# A nanobody against the strands and loops of a DUF3617 protein

This site on a DUF3617 family protein from Pseudomonadota mixes greasy and polar side chains on beta strands with glycine-rich loops. A binder has to cover the nonpolar surface without burying polar groups that then lack a partner. The binder here is a nanobody, followed through a ranked series of variants. All structures and binding effects are computed, and none is measured.

Target sequence: MRMTAVFATGLVAFLSGAQVSATDLPKEGSYDFMSCYSGTVNAIGFSKTHDASTSEYGGTIQSNPPGGLFDKVAFRCISLSYSEDGKTSTTIVCEGVDRDGHKYMTRIVGDGTNITRKVVAGTGKYEGMTASGTVEAMGPFGVSKPGTVQNCNHQKGSYRLK

Starting nanobody: QVQLQESGGGLVQAGGSLRLSCAASGRGFSKYLIGWFRQAPGKEREFVAAISRSEVYTNYADSVKGRFTISRDNAKNTVYLQMNSLKPEDTAVYYCAARAFFMPLNPFQYWGQGTQVTVSS

Modelled complex:
């Protein structure tokens, strides 16, 4: 007696998902994904109120559920953070690339408390894309080597395609 | 620009409970991920627990999981650490710390002065 015979119908249902391509996604929709990354930081630690750092990091995106607009995107970011008299500014620019080579570029500008996040360019399926949403930091994680960082975040929001 | 002050430490017998508070002043408390750390004499500071700005994500060190609970009240600008089933190895100075949610590569930027927790056998 084999329980696997009962599950054969369930496996057939999962195989039907292979017919959906990224170009068939709705023009408007939601996203829900985990992004995990690692990278390096270079810092100027002049004082408690005056410092700066640059970073480069990259990682991957895994959607909930699998198969969404950003699923399996590889991304990389570069950033500059700068503090003067305890007042911080940060600029981050990221590029995401999907499995078909379609790309998007985002910019984040922040003052330590408030941020502006914008999709500034896209190619292929991402051309003309806008998106907005929230980011939840999941850390802290351990540091595997001095001068490096490892982290994940959870992002949820909405998108619109051209 | 956030300032943090811990309270609620003290002497307690093993098996007992304490609740630590981390009161924040300054702007933007609700924009920070808040963590608790501890440092025993002669040891490096270690992570205890953290809570995201929206409270959706919590993290615990393995040594405290199931015994400690972190929570936050953004209306009162306060984070709590409920410590149950305390053991002598929990003895340490406990610090709360804050970092901005959008700065994933920056360390915790703001630290409290610490509160002593002593667990006697």
């Amino acid at each position: 007696m084999r329980m696997t015979a009962v599950f054969a119908t369930g496996l057939v249902a999962f195989l039907s998902g292979a017919q959906v391509s990224a170009t068939d996604l709705p023009k408007e929709g939601s996203y829900d994904f985990m992004s995990c990354y690692s990278g390096t930081v270079n810092a100027i630690g002049f004082s408690k109120t005056h410092d700066a750092s640059t970073s480069e990091y990259g990682g991957t995106i895994q959607s909930n559920p699998p198969g969404g607009l950003f699923d399996k995107v590889a991304f990389r970011c570069i950033s500059l953070s700068y503090s003067e008299d305890g007042k911080t500014s940060t600029t981050i620019v990221c590029e995401g690339v999907d499995r078909d080579g379609h790309k998007y570029m985002t910019r984040i500008v922040g003052d330590g408390t408030n941020i502006t996040r914008k999709v500034v360019a896209g190619t292929g399926k991402y051309e003309g894309m806008t998106a907005s949403g929230t980011v939840e930091a999941m850390g802290p994680f351990g540091v595997s080597k001095p001068g490096t960082v490892q982290n994940c975040n959870h992002q949820k929001g909405s998108y619109r395609l051209k | 620009q956030v300032q943090l002050q811990e309270s609620g430490g003290g002497l307690v017998q093993a098996g007992g409970s304490l609740r630590l508070s981390c009161a924040a002043s300054g702007r933007g408390f609700s924009k920070y991920l808040i963590g608790w750390f501890r440092q025993a004499p002669g040891k490096e500071r270690e992570f205890v627990a953290a809570i995201s700005r929206s409270e959706v994500y919590t993290n615990y060190a393995d040594s405290v999981k199931g015994r400690f609970t972190i929570s936050r009240d953004n209306a009162k600008n306060t984070v709590y650490l409920q410590m149950n089933s305390l053991k002598p190895e929990d003895t340490a100075v406990y610090y709360c710390a804050a970092r901005a949610f959008f700065m994933p590569l920056n360390p915790f930027q703001y630290w409290g002065q610490g509160t002593q927790v002593t667990v006697s056998s």

Numbering runs sequentially along each chain, not by an antibody scheme.

## CDR2 and CDR3 along the strands

The first variant changes binder Val56 to Lys in CDR2. The starting design cannot be placed reliably on the target, so the valine's contacts are unknown. The replacement seems to help predicted binding and is kept. Lys56 only grazes target Glu136 and His154. Attraction to the glutamate is plausible, but such light contact explains little.

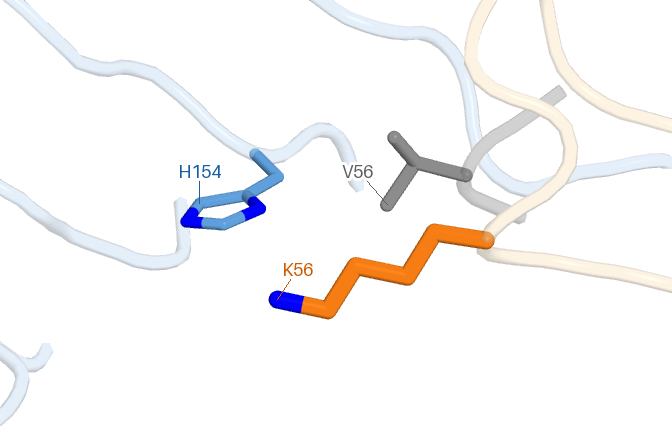
Val56 to Lys near target His154, with the old side chain gray, the new one orange and target residues blue. These views use one predicted model apiece and draw its polar contacts as dashes; a bond that most other predictions lack is treated as absent in the text.

In CDR3, Phe101 to Asn comes with Phe102 to Trp. Both phenylalanines touch target Ile115, and Phe102 also meets Thr90, Gly110 and Gly112. Together the changes increase computed affinity, and both are carried forward. Asn101 hydrogen-bonds to the backbone of target Val135 and Ala137, while Trp102 adds contact with target Ile108 and a bond to the Thr113 backbone. Either could account for the gain.

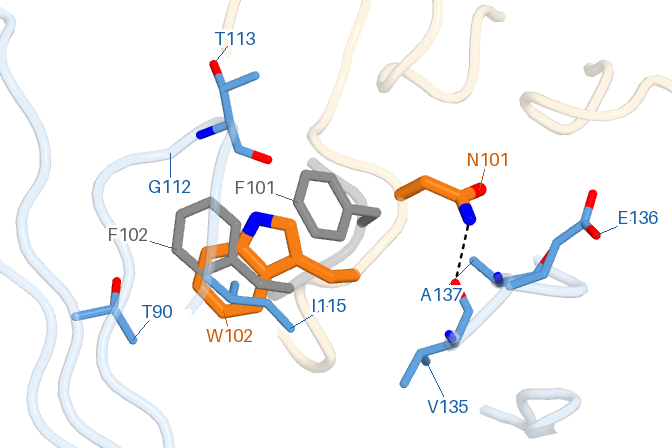
Phe101 to Asn and Phe102 to Trp among target Thr90, Thr113, Ile115, Val135 and Ala137.

Binder Trp102 to His replaces the ring that spans this patch from target Thr90 to Ile115. Modelled affinity falls relative to the best design so far, so tryptophan stays. Histidine retains only the Ile115 contact, and is probably too small and polar to cover the patch.

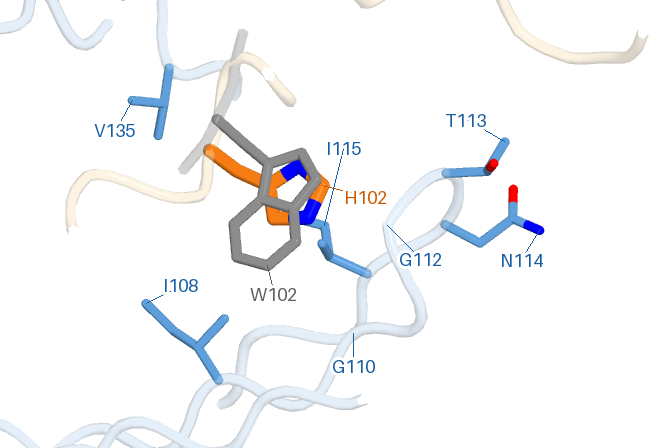
Trp102 to His beside target Ile108, Gly110, Gly112 and Ile115.

The next variant pairs binder Ser52 to Lys with Phe108 to Ile. The serine hydrogen-bonds to target Glu136, and the phenylalanine rests on target Pro140. The pair makes for a far worse predicted binder and is dropped. No reliable complex emerges. Lysine may not fit where serine did, despite its favorable charge, but losing the ring could also matter.

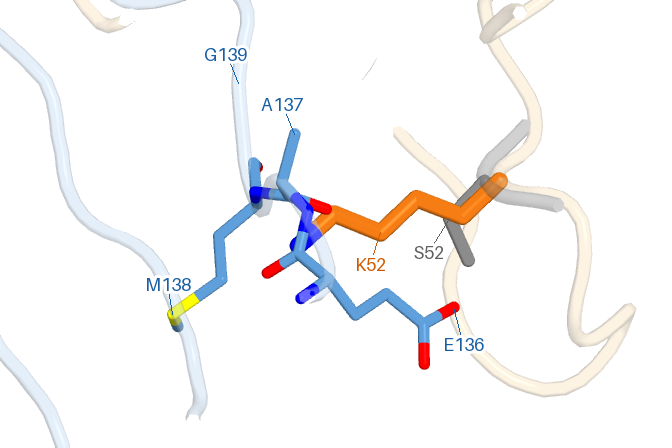
Ser52 to Lys, laid onto the earlier design's pose, with target Glu136 through Gly139.

Binder Ala100 to Tyr comes with Trp102 to Phe. The alanine brushes target Gly112 and Thr113, beside the tryptophan's patch. What these replacements do is sharply reduce computed binding, and neither is kept. Tyr100 lies against both loop residues and bonds to the Gly112 backbone, but Phe102 holds only target Ile115. Lost coverage is a likely cause, although the tyrosine may share the blame.

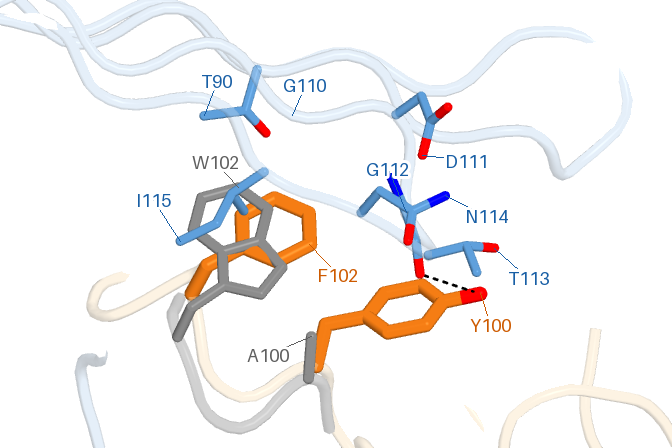
Ala100 to Tyr and Trp102 to Phe, with target Thr90 and Gly110 through Ile115.

## CDR2 beside target Glu136 to Pro140

Binder Arg53 to Gly removes a side chain that leans on target Glu136. Binding rises in the model, and the glycine is retained. It hardly reaches Glu136, and binder Leu105 loses contact with target Ser55, so the contacts do not explain the gain. Less crowding or a freer loop backbone might.

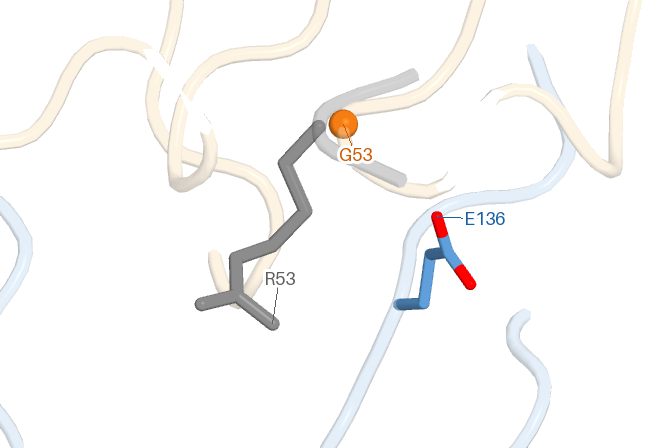
Arg53 to Gly next to target Glu136.

Binder Asn59 to Phe replaces an amide that hydrogen-bonds to the backbone of target Met138 and Gly139. This seems to hurt predicted binding, so asparagine stays. The ring lies against Met138, Gly139 and Pro140, but that contact apparently cannot repay the lost hydrogen bonds.

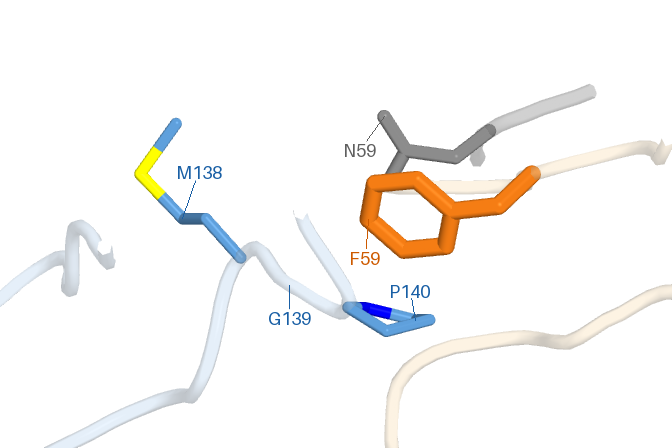
Asn59 to Phe against target Met138, Gly139 and Pro140.

## The strand face and its flanking loops

In CDR3, Asn101 to Gly accompanies Met103 to Tyr. Asn101 touches target Glu136 and pairs backbone to backbone with Ala137, while Met103 just reaches target Tyr37. The changes increase modelled affinity, and both join the best design so far.

Gly101 only skims target Val135 and Ala137, and Tyr103 sits as lightly on target Tyr37, Ser81 and Thr90. Binder Asn106, however, gains a bond to the target Phe141 backbone and contact with Val149, while binder Pro104 loses its packing against Tyr37. The benefit may come from CDR3 settling differently.

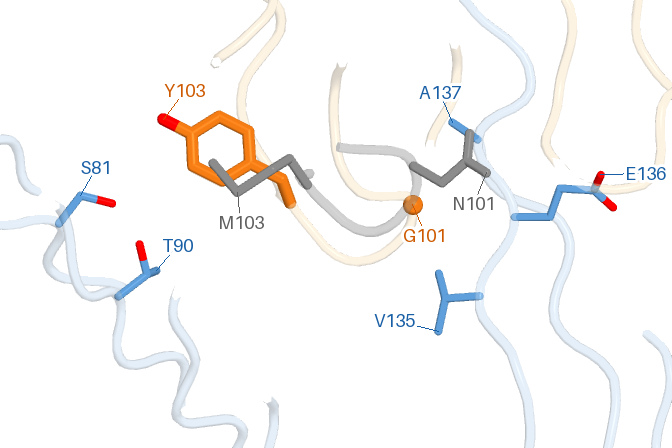
Asn101 to Gly and Met103 to Tyr, with target Ser81, Thr90 and Val135 through Ala137.

Binder Gly28 to His is paired with Ser52 to Arg. The glycine, in CDR1, grazes target Thr113, and the serine bonds to target Glu136. For this variant, predicted affinity falls steeply, and it is set aside. It cannot be placed with confidence, so its contacts are unknown. Both long cations tried at position 52 accompany this result, which suggests a cramped spot, but neither is tested alone.

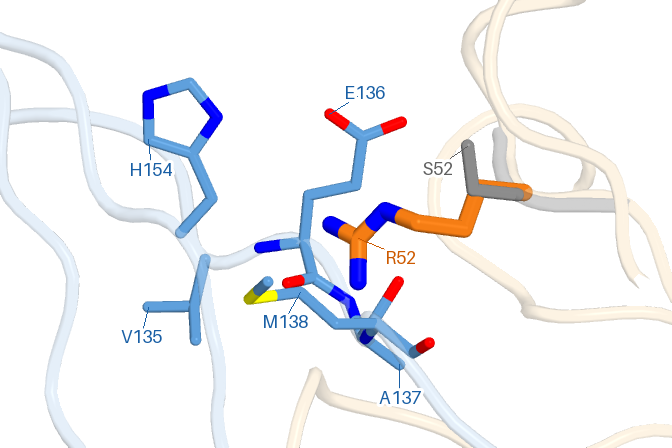
Ser52 to Arg, laid onto the earlier design's pose, near target Glu136, Met138 and His154.

Binder Asn106 to Trp replaces a residue that bonds to the backbone of target Phe141 and Gln150 and nestles against Val143 and Val149. This makes for a worse binder in the model and is not kept. The tryptophan trades those contacts for target Pro140. A small amide probably suits this spot because it can both donate and accept hydrogen bonds.

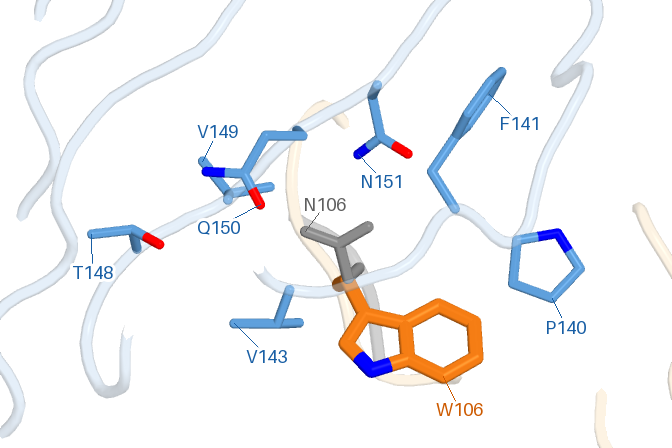
Asn106 to Trp among target Pro140, Phe141, Val143, Val149 and Gln150.

Binder Tyr32 to Arg comes with Ser54 to Ala. The tyrosine rests on target Thr113 and bonds to its backbone, and the serine bonds to target Glu136 through both side chain and backbone. What the pair does is greatly reduce predicted binding, so both are discarded. No dependable arrangement remains. Disturbing either set of hydrogen bonds could be responsible.

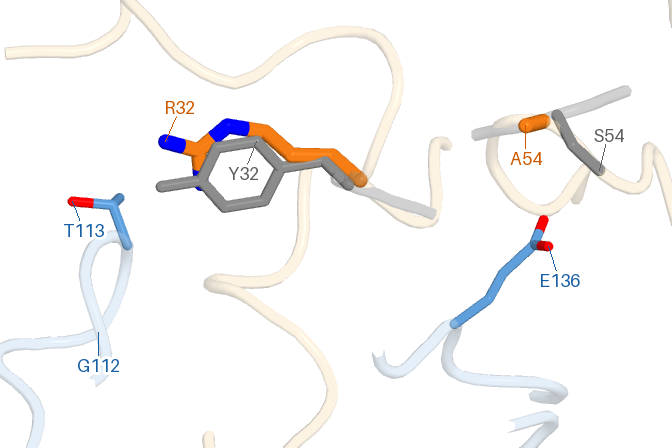
Tyr32 to Arg and Ser54 to Ala, with target Gly112, Thr113 and Glu136.

## Around the target's Val135 to Ala137 strand

Binder Gly101 to Phe restores the starting residue where glycine lightly meets target Val135 and Ala137. Binding drops sharply in the model, and glycine stays. The ring contacts both residues and target Ile115, but elsewhere binder Asn59, Trp102 and Leu105 lose contacts with target Met138, Ile92 and Val149, respectively. Its bulk probably wedges the surfaces apart.

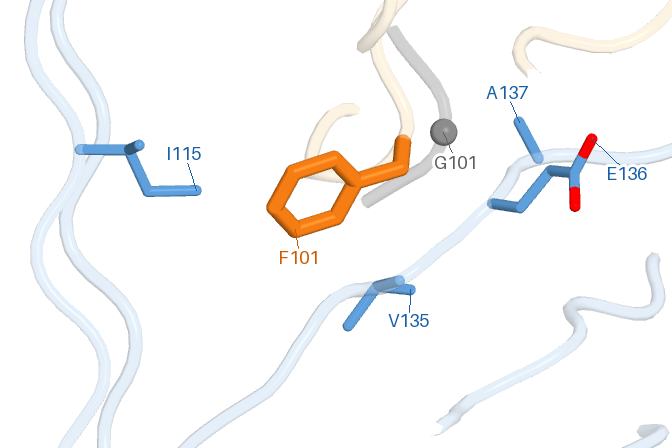
Gly101 to Phe beside target Ile115 and Val135 through Ala137.

Binder Gly101 to Asn puts an amide at the same lightly touching position. It seems neutral for predicted binding, so glycine remains. Asparagine meets target Val135 and Glu136 and bonds to the Ala137 backbone, perhaps offset by binder Trp102 losing target Ile92. Since this reversal makes so little difference, Tyr103 probably supplies the gain seen when positions 101 and 103 change together.

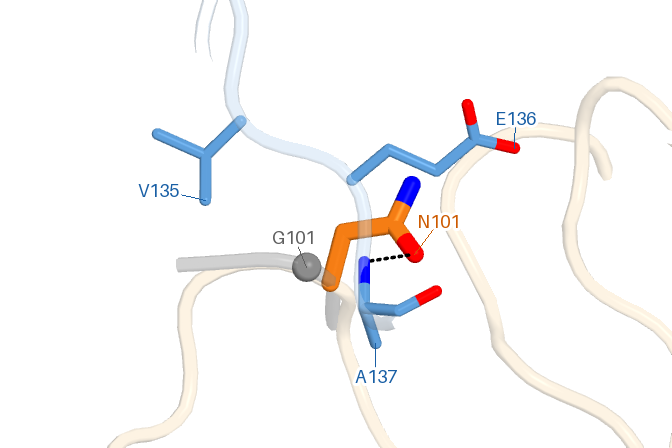
Gly101 to Asn alongside target Val135, Glu136 and Ala137.

Binder Tyr57 to Leu removes a ring that lies across target Glu136, Met138 and His154 and hydrogen-bonds to the histidine. The change decreases computed affinity and is dropped. Leucine finds no lasting contact, binder Leu33 parts from target Gly139, and binder Asn106 loses its bond to target Phe141. Tyrosine's reach and hydroxyl likely help seat the wider interface.

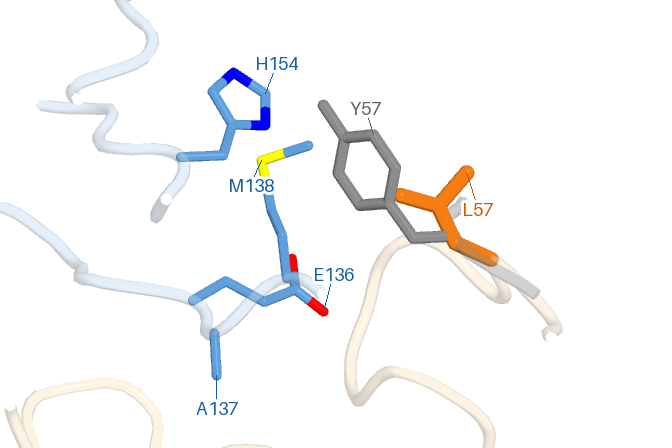
Tyr57 to Leu near target Glu136, Met138 and His154.

Binder Gly101 to Asp brings a charge to where glycine skims target Val135 and Ala137. Predicted affinity stays about level with the best design so far, which keeps its glycine. Aspartate bonds to the Ala137 backbone but sits against the like-charged target Glu136, and these effects may cancel. Nearby, binder Trp102 gains target Thr113 and loses Ile92 and Gly112.

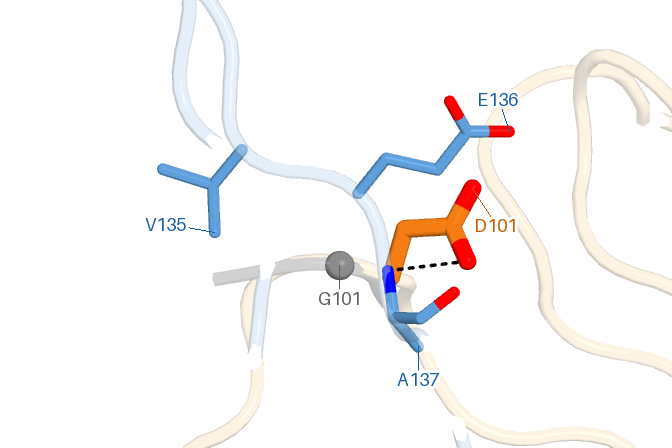
Gly101 to Asp alongside target Val135, Glu136 and Ala137.

## The whole interface

The best design overall carries Arg53 to Gly, Val56 to Lys, Phe101 to Gly, Phe102 to Trp and Met103 to Tyr. It is predicted to bind far better than the start, with a confidently modelled interface.

Final nanobody: QVQLQESGGGLVQAGGSLRLSCAASGRGFSKYLIGWFRQAPGKEREFVAAISGSEKYTNYADSVKGRFTISRDNAKNTVYLQMNSLKPEDTAVYYCAARAGWYPLNPFQYWGQGTQVTVSS

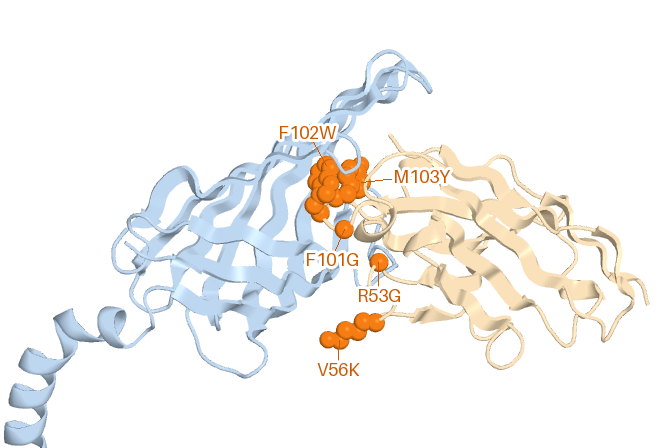
The final complex, with the target pale blue, the binder pale orange and side chains that differ from the start as orange spheres.

The predictions favor large aromatics at particular binder positions: tryptophan at 102, covering the target patch around Ile92, Ile108 and Ile115, and tyrosine at 57, reaching target Met138 and His154. Where the target offers backbone, they favor small amides, with binder Asn59 and Asn106 each outperforming an aromatic replacement. Position 101 accepts glycine, asparagine or aspartate, but phenylalanine is best avoided.

Binder Gly53, Lys56 and probably Tyr103 are favored too, though their own contacts do not show why. On weaker evidence from paired replacements, the predictions favor keeping binder Ser52 and Ser54 on target Glu136, binder Tyr32 on target Thr113 and binder Phe108 on target Pro140. They also argue against a long cation at 52, however inviting the nearby glutamate looks.